# Shaping a helical minibinder against a Pseudomonadota transmembrane protein

The target was a transmembrane protein from Pseudomonadota, and this sequence may represent just one of its domains: MNAAQDSDWVEDVLHFWFEELEARDWFSKNAAVDAEIEKRFGALHEYHSDKDAADFLGSFKEALAAIILFDQFSRNLFRGNPLSFASDPLGLALARAMVAKGWDDDLAPEQRIFAYLPLEHSEDLADQNTAVGLIAALGNAEFTRYAKAHRNVIARFGRFPHRNEVLGRISTPEEQAYLRKPGSGF

The starting design was a 63-residue minibinder: MTKEETLEILREARDLVEFNPGLEFALERIDSIIEKVENGGDDTQLTKSEWMRVFFIFDFFDN

Modelled complex:
């Protein structure tokens, strides 16, 4: 199917992510999911990638589908490539708009988590503070700890050091020390 | 997904959090999940909540 011209792409994205996939499929190292996303949604992603966030604010479902497309599918489509992060400003603008409109109150709990992830993925400390507050309101202490861990990295470095290599950014000596620890993502 | 495939994913997640500053809290929990799967039968399944913990570990480092 040519997803770029599919008028029902919002339902296709949401059905795929929340109903065809299970929680075990959402982790980033699932090559089969990456391949399926490329096959079904690669053309869709390309078609929408140069639009503005305002183009996706026709409904809370459209906004959520666009968040999944730009914040999640970008990572599946472009793993190891700077393009993984190129649509983050779009995802972030949509997440901010969704919260400002109160549309996140209408989402199911797991949908709400994904609506907030663009804020948690932001290299802006104010967005990180917003993400911590919103995720803490979900009432899961462990999810709150992960949100705070993201914020701590941004508070310390102003950016995510594990992105430096992919983005061609030179790591500072402090970032290099951070990255050399086991499990630091280098 | 087989028990062995699940354990490989869990051990990879554990490797990512081990000794990471700020993620030490996750180590005890991931070890508990690993123990559950190791001691369970071949059809032992993680709950949605347990998979979300695994997801957040990979999301932290994949991004």
């Amino acid at each position: 199917m040519n997803a770029a011209q599919d008028s029902d792409w919002v339902e296709d994205v949401l059905h795929f992510w929340f109903e065809e996939l299970e929680a075990r499929d959402w982790f980033s190292k699932n090559a089969a999911v990456d391949a399926e996303i490329e096959k079904r949604f690669g053309a869709l992603h390309e078609y929408h990638s140069d639009k503005d966030a305002a183009d996706f604010l026709g409904s809370f479902k459209e906004a959520l589908a666009a968040i999944i497309l730009f914040d999640q599918f970008s990572r599946n489509l472009f793993r190891g490539n700077p393009l993984s992060f190129a649509s983050d400003p779009l995802g972030l603008a949509l997440a901010r708009a969704m919260v400002a409109k109160g549309w996140d109150d209408d989402l199911a709990p797991e949908q709400r988590i994904f609506a907030y992830l663009p804020l948690e993925h932001s290299e802006d400390l104010a967005d990180q503070n917003t993400a911590v507050g919103l995720i803490a309101a979900l009432g899961n202490a462990e999810f709150t700890r992960y949100a705070k861990a993201h914020r701590n990295v941004i508070a310390r470095f102003g950016r995510f050091p594990h992105r430096n290599e992919v983005l061609g950014r030179i790591s500072t000596p402090e970032e290099q020390a951070y990255l050399r620890k086991p499990g630091s993502g280098f | 997904m087989t028990k062995e495939e699940t354990l490989e994913i869990l051990r990879e997640a554990r490797d990512l959090v081990e000794f990471n500053p700020g993620l030490e809290f996750a180590l005890e929990r991931i070890d508990s999940i690993i123990e559950k799967v190791e001691n369970g039968g071949d059809d032992t399944q993680l709950t949605k909540s347990e998979w979300m913990r695994v997801f957040f570990i990979f999301d932290f480092f994949d991004n």

The site was mostly helical. Target residues Trp26, Phe27, Ile113, Phe114, Leu117, Phe143 and Tyr146 offered a hydrophobic surface, accompanied by the charges of Lys29, Glu110, Glu120 and Glu142. The binder laid its third helix along this surface, with its other two helices adding contacts.

Each structure and effect reported here came from computational prediction rather than measurement. Every variant was made by replacing binder residues in the reference, the best design up to that point, and was then compared with it.

## Around target Tyr146 and Phe27

The first replacement, I57T, changed a third-helix isoleucine that rested against target Tyr146. The variant was a far poorer predicted binder and could not be placed reliably on the target. Threonine is smaller, more polar and less suited to a helix, so it may have disturbed either the contact or the binder's own fold.

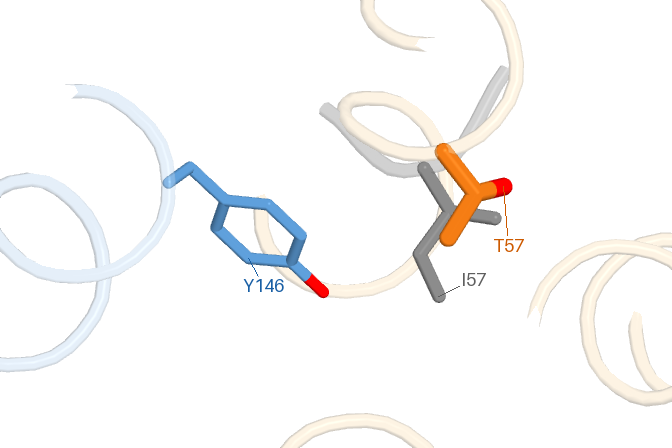
I57T beside target Tyr146, overlaid on the reference pose, with the old side chain gray, the new one orange and target residues blue. Here and below, any dashes link polar atoms that lie close in one sampled model; a bond that most other predictions lack is treated as absent in the text.

F58G and F60N came together. Binder Phe58 had touched target Phe27 and Lys29, while Phe60 had met target Ala149 and His150 and made a backbone hydrogen bond to His162. The pair was predicted to weaken binding, and no dependable pose emerged. Losing two rings probably cost buried surface, and glycine may have loosened the helix.

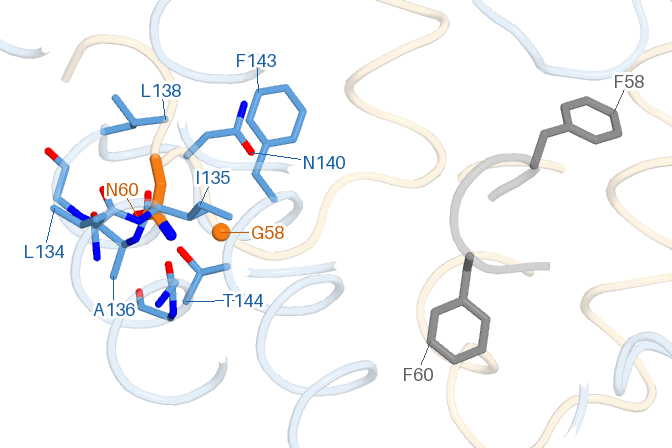
F58G and F60N overlaid on the reference pose, with target residues including Ile135, Leu138 and Phe143.

F25L altered a second-helix ring that lay against target Arg145 and Tyr146. This variant was predicted to bind much worse, and its placement was uncertain. Leucine is also hydrophobic, which suggested that the size and flat shape of phenylalanine mattered.

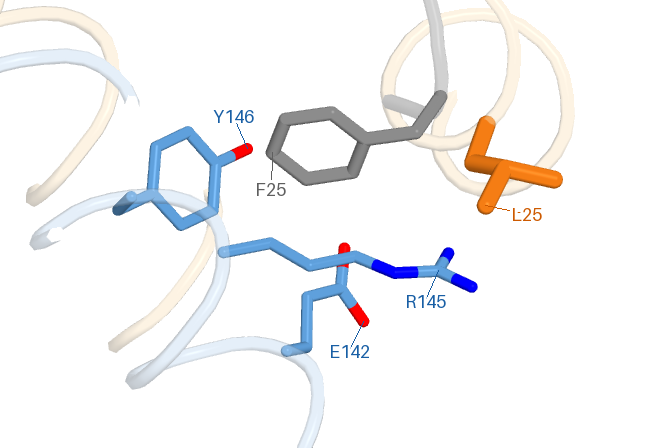
F25L overlaid on the reference pose, near target Glu142, Arg145 and Tyr146.

## Target Glu110 and the binder's second helix

K48I replaced the third-helix lysine that formed a salt bridge with target Glu110. Predicted binding weakened sharply, leaving no trustworthy pose. A likely reason was that a hydrocarbon side chain could not partner the target's negative charge.

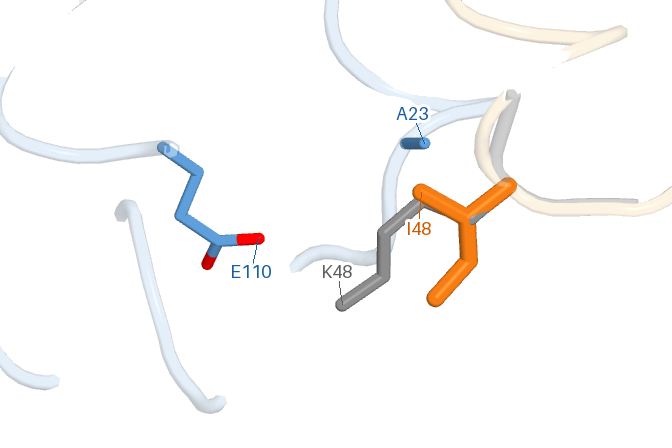
K48I overlaid on the reference pose, with target Ala23 and Glu110.

F25W with K48L revisited both the ring beside target Arg145 and Tyr146 and the bridge to target Glu110. The result was a far poorer predicted binder with no clear placement, so the starting design remained the reference. Tryptophan may have been too bulky, although losing the lysine could have been enough on its own.

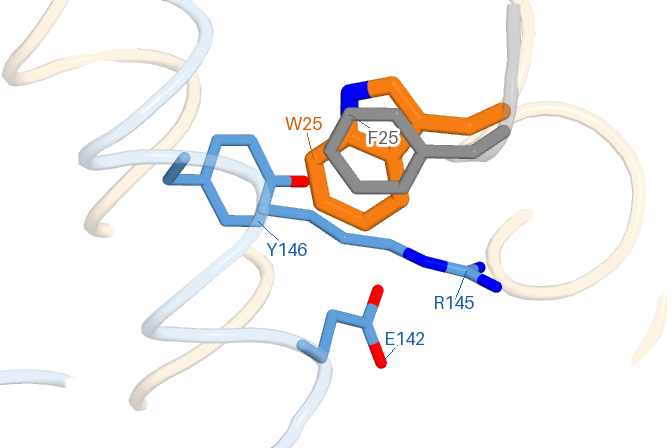
F25W overlaid on the reference pose, beside target Glu142, Arg145 and Tyr146.

## Near target Tyr178 and His162

N20E changed an asparagine in the loop after the binder's first helix, where it only grazed target Tyr178. The variant was predicted to bind far better and became the reference. Glu20 lay against Tyr178 and hydrogen-bonded to it, probably helped by its longer reach. Binder Leu23, Phe25 and Ala26 also gained contacts with target Ala149, Glu142 and Tyr146, respectively, as though the whole segment had settled in. Meanwhile, binder Met52 and Arg53 lost some packing.

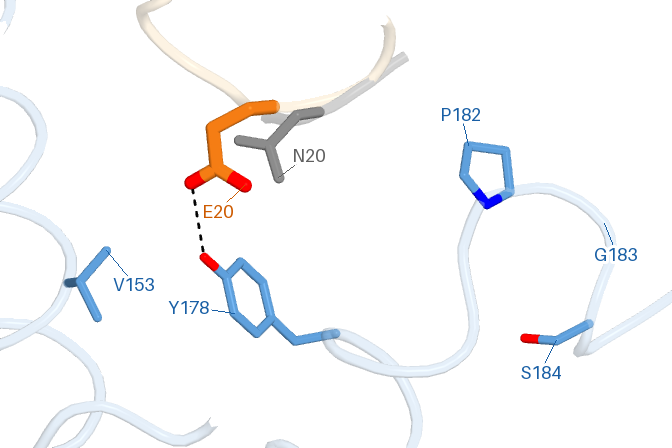
N20E with target Tyr178, Val153 and Pro182.

Next came F60Y and N63Q. Binder Phe60 had rested on target Ala149 and His150, while the terminal Asn63 had touched target His121 and hydrogen-bonded to His150. Together they were predicted to weaken binding greatly, and the pose was unresolved. The added hydroxyl or the longer amide may have crowded a tight space.

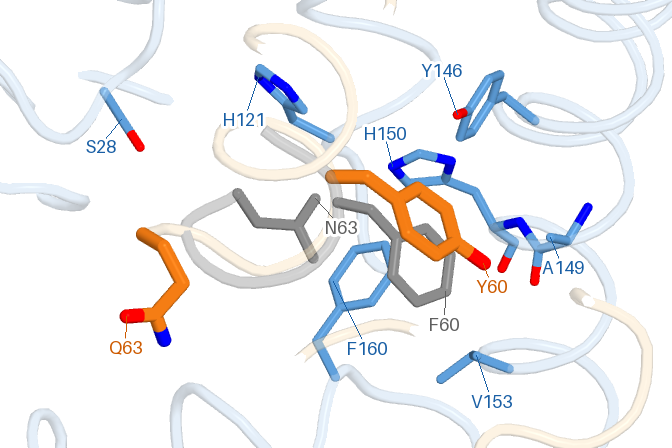
F60Y and N63Q overlaid on the reference pose, near target His121, Ala149, His150 and Val153.

R53T and F61H replaced an arginine salt-bridged to target Glu142 and a phenylalanine that brushed target His162. This was a better predicted binder, and both replacements were carried forward. Thr53 hydrogen-bonded to Glu142, while His61 lightly touched target His162 and Gly183 through Gly185. Binder Met52 regained target Phe143 and Phe60 reached target Val153, although Ile57 lost its packing against target Tyr146. Smaller polar groups may have suited these positions, but neither replacement could be credited alone.

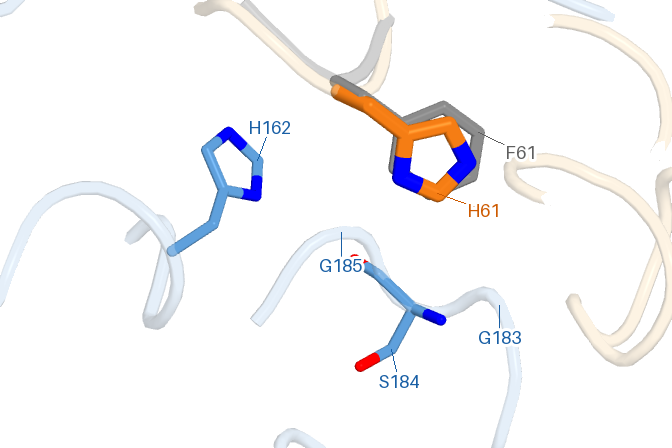
F61H beside target His162, Gly183, Ser184 and Gly185.

## The target loop from Phe27 to Lys29

L16Y changed a first-helix leucine that skimmed target Gly183 and Ser184, and F58L changed the ring against target Phe27 and Lys29. The combination was predicted to bind much worse. Tyr16 found no consistent partner, Leu58 kept only Phe27, and binder Val54 lost its contact with that same target ring. Thinner coverage of the loop was a plausible cause, though tyrosine could also have strained the binder.

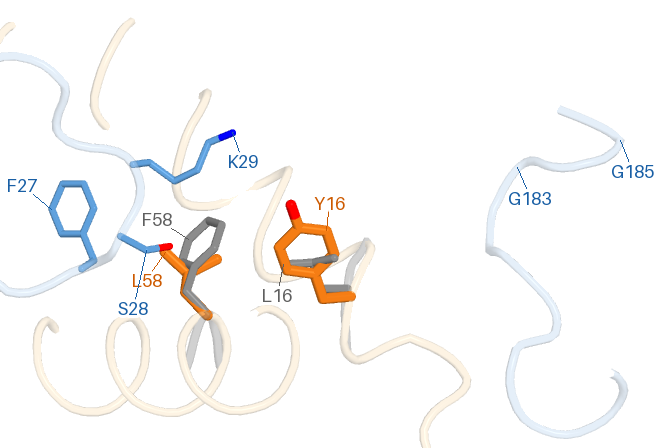
F58L and L16Y with target Phe27, Ser28, Lys29, Gly183 and Gly185.

T6I and D62T replaced a first-helix threonine with no lasting target contact and a third-helix aspartate hydrogen-bonded to target Ser28. They were predicted to strengthen binding, and both entered the reference. Ile6 still had no regular partner and Thr62 kept the hydrogen bond, so the contacts did not explain the gain.

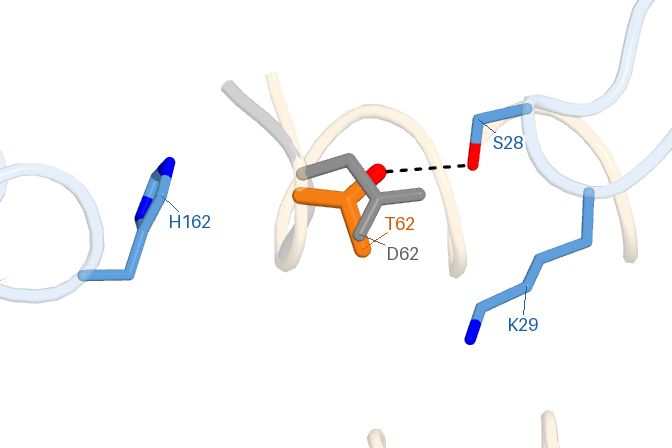
D62T near target Ser28, Lys29 and His162.

T62E then changed that partner of target Ser28 on its own. Predicted binding was about the same, and Thr62 stayed. Glu62 preserved the hydrogen bond and added a salt bridge to target Lys29, while binder Phe19 and Phe55 picked up target Pro182 and Phe27, respectively. The new bridge may have only repaid the cost of drawing two charges away from water.

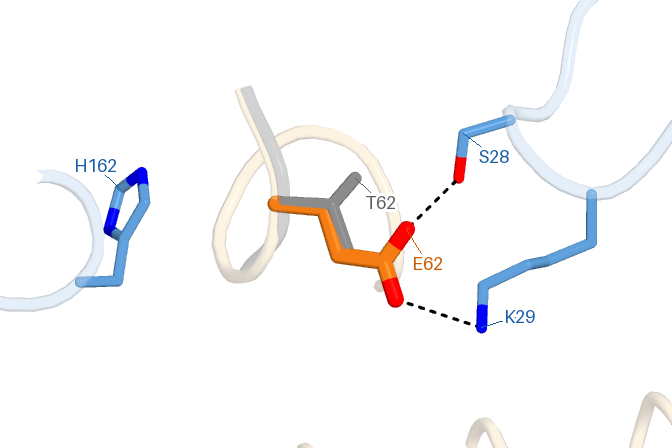
T62E with target Ser28, Lys29 and His162.

## The binder's third helix and its tip

F25V and F55P removed two binder rings, the first against target Glu142, Arg145 and Tyr146, the second against target Trp26, Phe114 and Leu117. A far poorer predicted binder resulted, with no reliable pose. Both hydrophobic patches probably suffered, and proline, which lacks a backbone amide hydrogen, may have distorted the third helix.

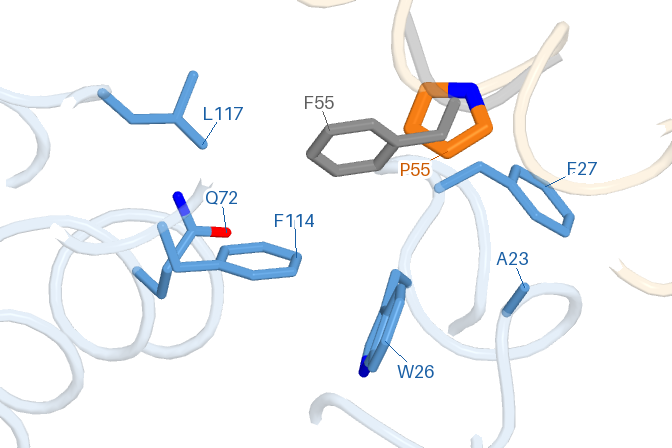
F55P overlaid on the reference pose, among target Trp26, Phe27, Phe114 and Leu117.

T53F was paired with D59N. In this reference, Thr53 made only glancing contact with target Glu142 and Tyr146. Binder Asp59 touched and hydrogen-bonded to target His121, close to the like charge of target Glu120. The variant was predicted to bind far worse and could not be positioned with confidence. Any relief of charge repulsion was apparently outweighed, perhaps by bulk at position 53 or a poorer pairing with the histidine.

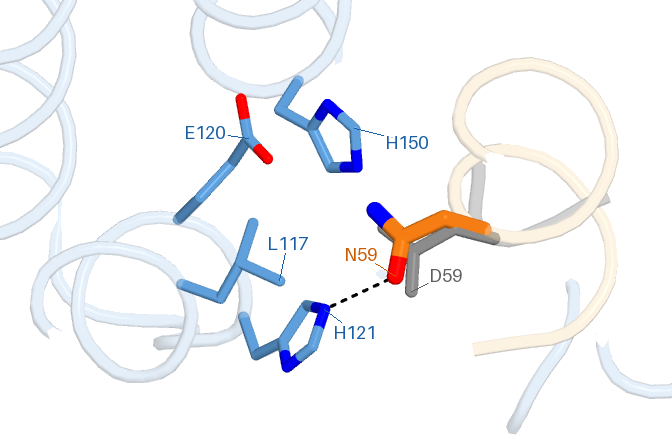
D59N near target Leu117, Glu120, His121 and His150.

N63M changed the binder's last residue, which leaned on target Arg75 and made backbone hydrogen bonds to Arg75 and Arg163. It left predicted binding essentially unchanged and was not kept. Met63 instead touched target Lys29 and made backbone bonds to target Ser28 and Arg79, while binder Phe55, Phe56 and His61 gained packing. The tip seemed to have traded one set of partners for a comparable one.

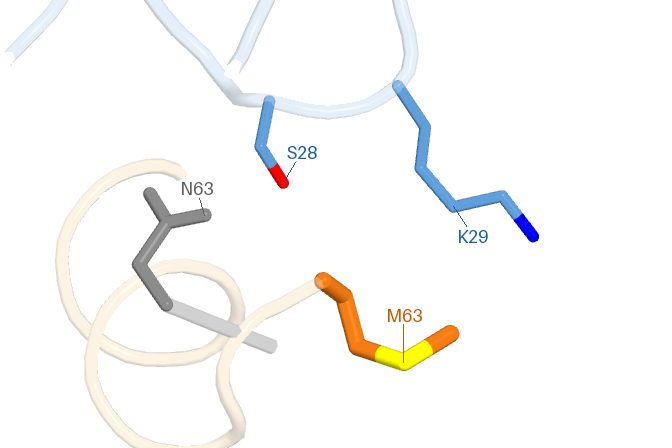
N63M beside target Ser28 and Lys29, with the old binder overlaid on the new pose.

M52W and D59V replaced a methionine against target Ala23 and Trp26 and the aspartate bonded to target His121. These were predicted to weaken binding severely. Trp52 spread across target Trp26, Glu110, Ile113, Phe114 and Phe143, but Val59 scarcely reached target His121 and His150. Since both variants lacking Asp59 fared badly, its polar contact may have mattered more than extra packing, although neither isolated it.

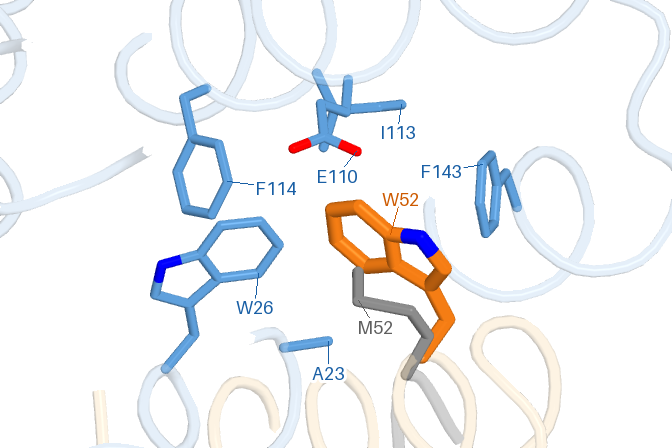
M52W among target Ala23, Trp26, Glu110, Ile113, Phe114 and Phe143.

F55L and N63G shrank the ring against target Trp26, Phe114 and Leu117 and the terminal residue bonded to target Arg75 and Arg163. This variant was a poorer predicted binder. Leu55 touched target Trp26 and Phe27 but no longer Phe114 or Leu117, while Gly63 made backbone bonds to target His162 and Arg163. Leucine probably filled the hydrophobic patch less completely, and a floppier tip may have contributed.

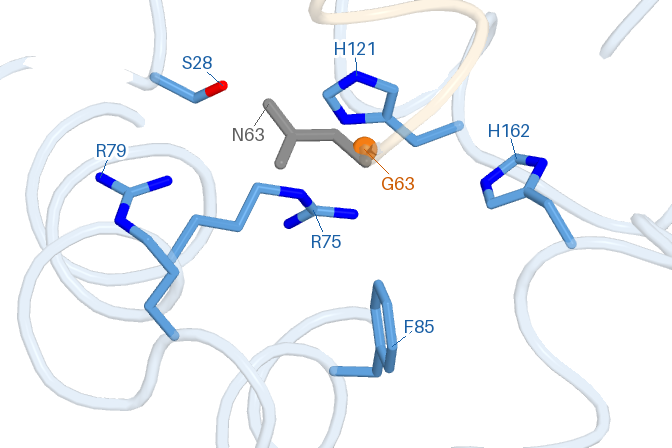
N63G with target residues including Arg75, Arg79, His121 and His162.

## The target helix bearing Phe143 and Tyr146

L23F changed a loop leucine against target Tyr146 and Ala149, and N63H again changed the partner of target Arg75 and Arg163. The pair was predicted to bind worse. Phe23 kept the same neighbors, while His63 touched target Arg75 and His121 but retained only the backbone bond to Arg163. Binder Phe25 lost target Glu142 and Phe60 lost target Ala149, suggesting that added bulk had nudged the interface.

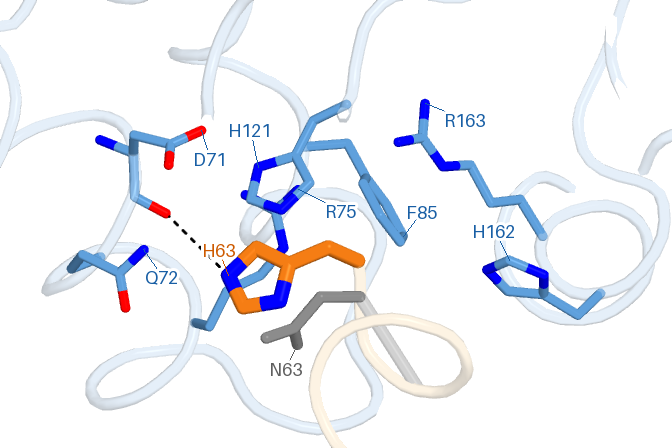
N63H near target Arg75, His121, His162 and Arg163.

F56I replaced a third-helix ring spanning target Ile113, Phe143 and Tyr146. It was predicted to weaken binding, and the reference stood. Ile56 held Phe143 and Tyr146 but lost Ile113, probably because it was too short to bridge all three. New contacts from binder Phe19 and Phe55 did not make up the difference.

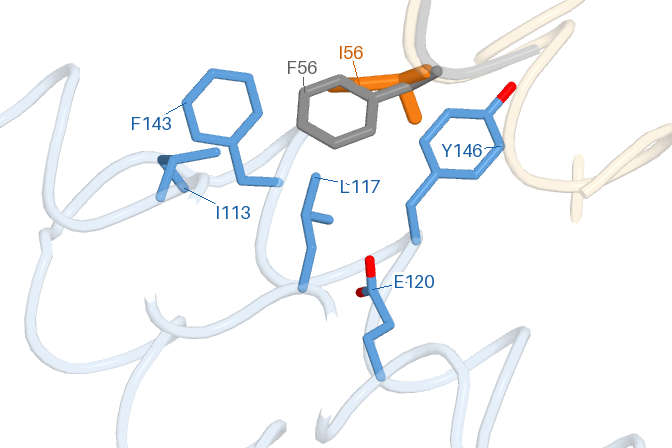
F56I with target Ile113, Leu117, Glu120, Phe143 and Tyr146.

## The whole interface

The best design in the series carried T6I, N20E, R53T, F61H and D62T, and was a far better predicted binder than the start.

Its sequence was: MTKEEILEILREARDLVEFEPGLEFALERIDSIIEKVENGGDDTQLTKSEWMTVFFIFDFHTN

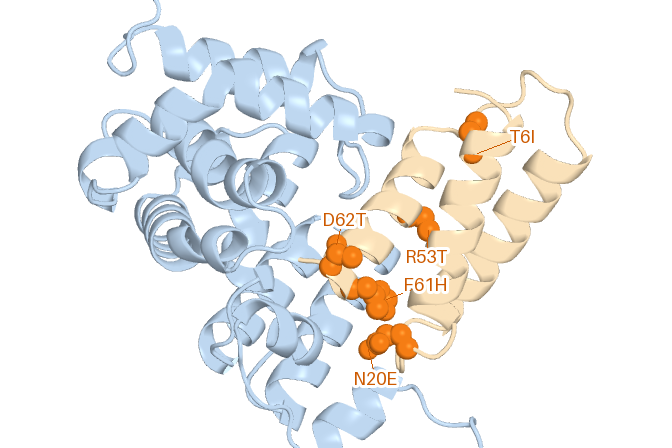
The final complex, with the target pale blue, the binder pale orange and side chains that differ from the start as orange spheres.

The predictions favored a broad aromatic face. Binder Phe25 and Phe56, both against target Tyr146, each outperformed a smaller aliphatic residue in single replacements. Paired replacements gave less direct support for binder Phe55 against target Trp26, Phe114 and Leu117, Phe58 against target Phe27 and Lys29, and Phe60 against target Ala149 and His150. At binder position 57, isoleucine was strongly preferred to threonine.

Around that face, the predictions favored specific polar partners. The clearest were binder Glu20 reaching target Tyr178 and Lys48 pairing with target Glu110, with Asp59 at target His121 a probable third. Small polar Thr53 and His61 were favored as a pair, as were Ile6 and Thr62. There was more freedom near the binder's end, where position 62 accepted threonine or glutamate beside target Ser28, and position 63 accepted asparagine or methionine.

The predictions argued against shrinking the interface's well-packed rings, exchanging its lysine or aspartate anchors for hydrocarbons, or putting glycine or proline inside the third helix. Extra contacts alone did not reliably improve predicted binding.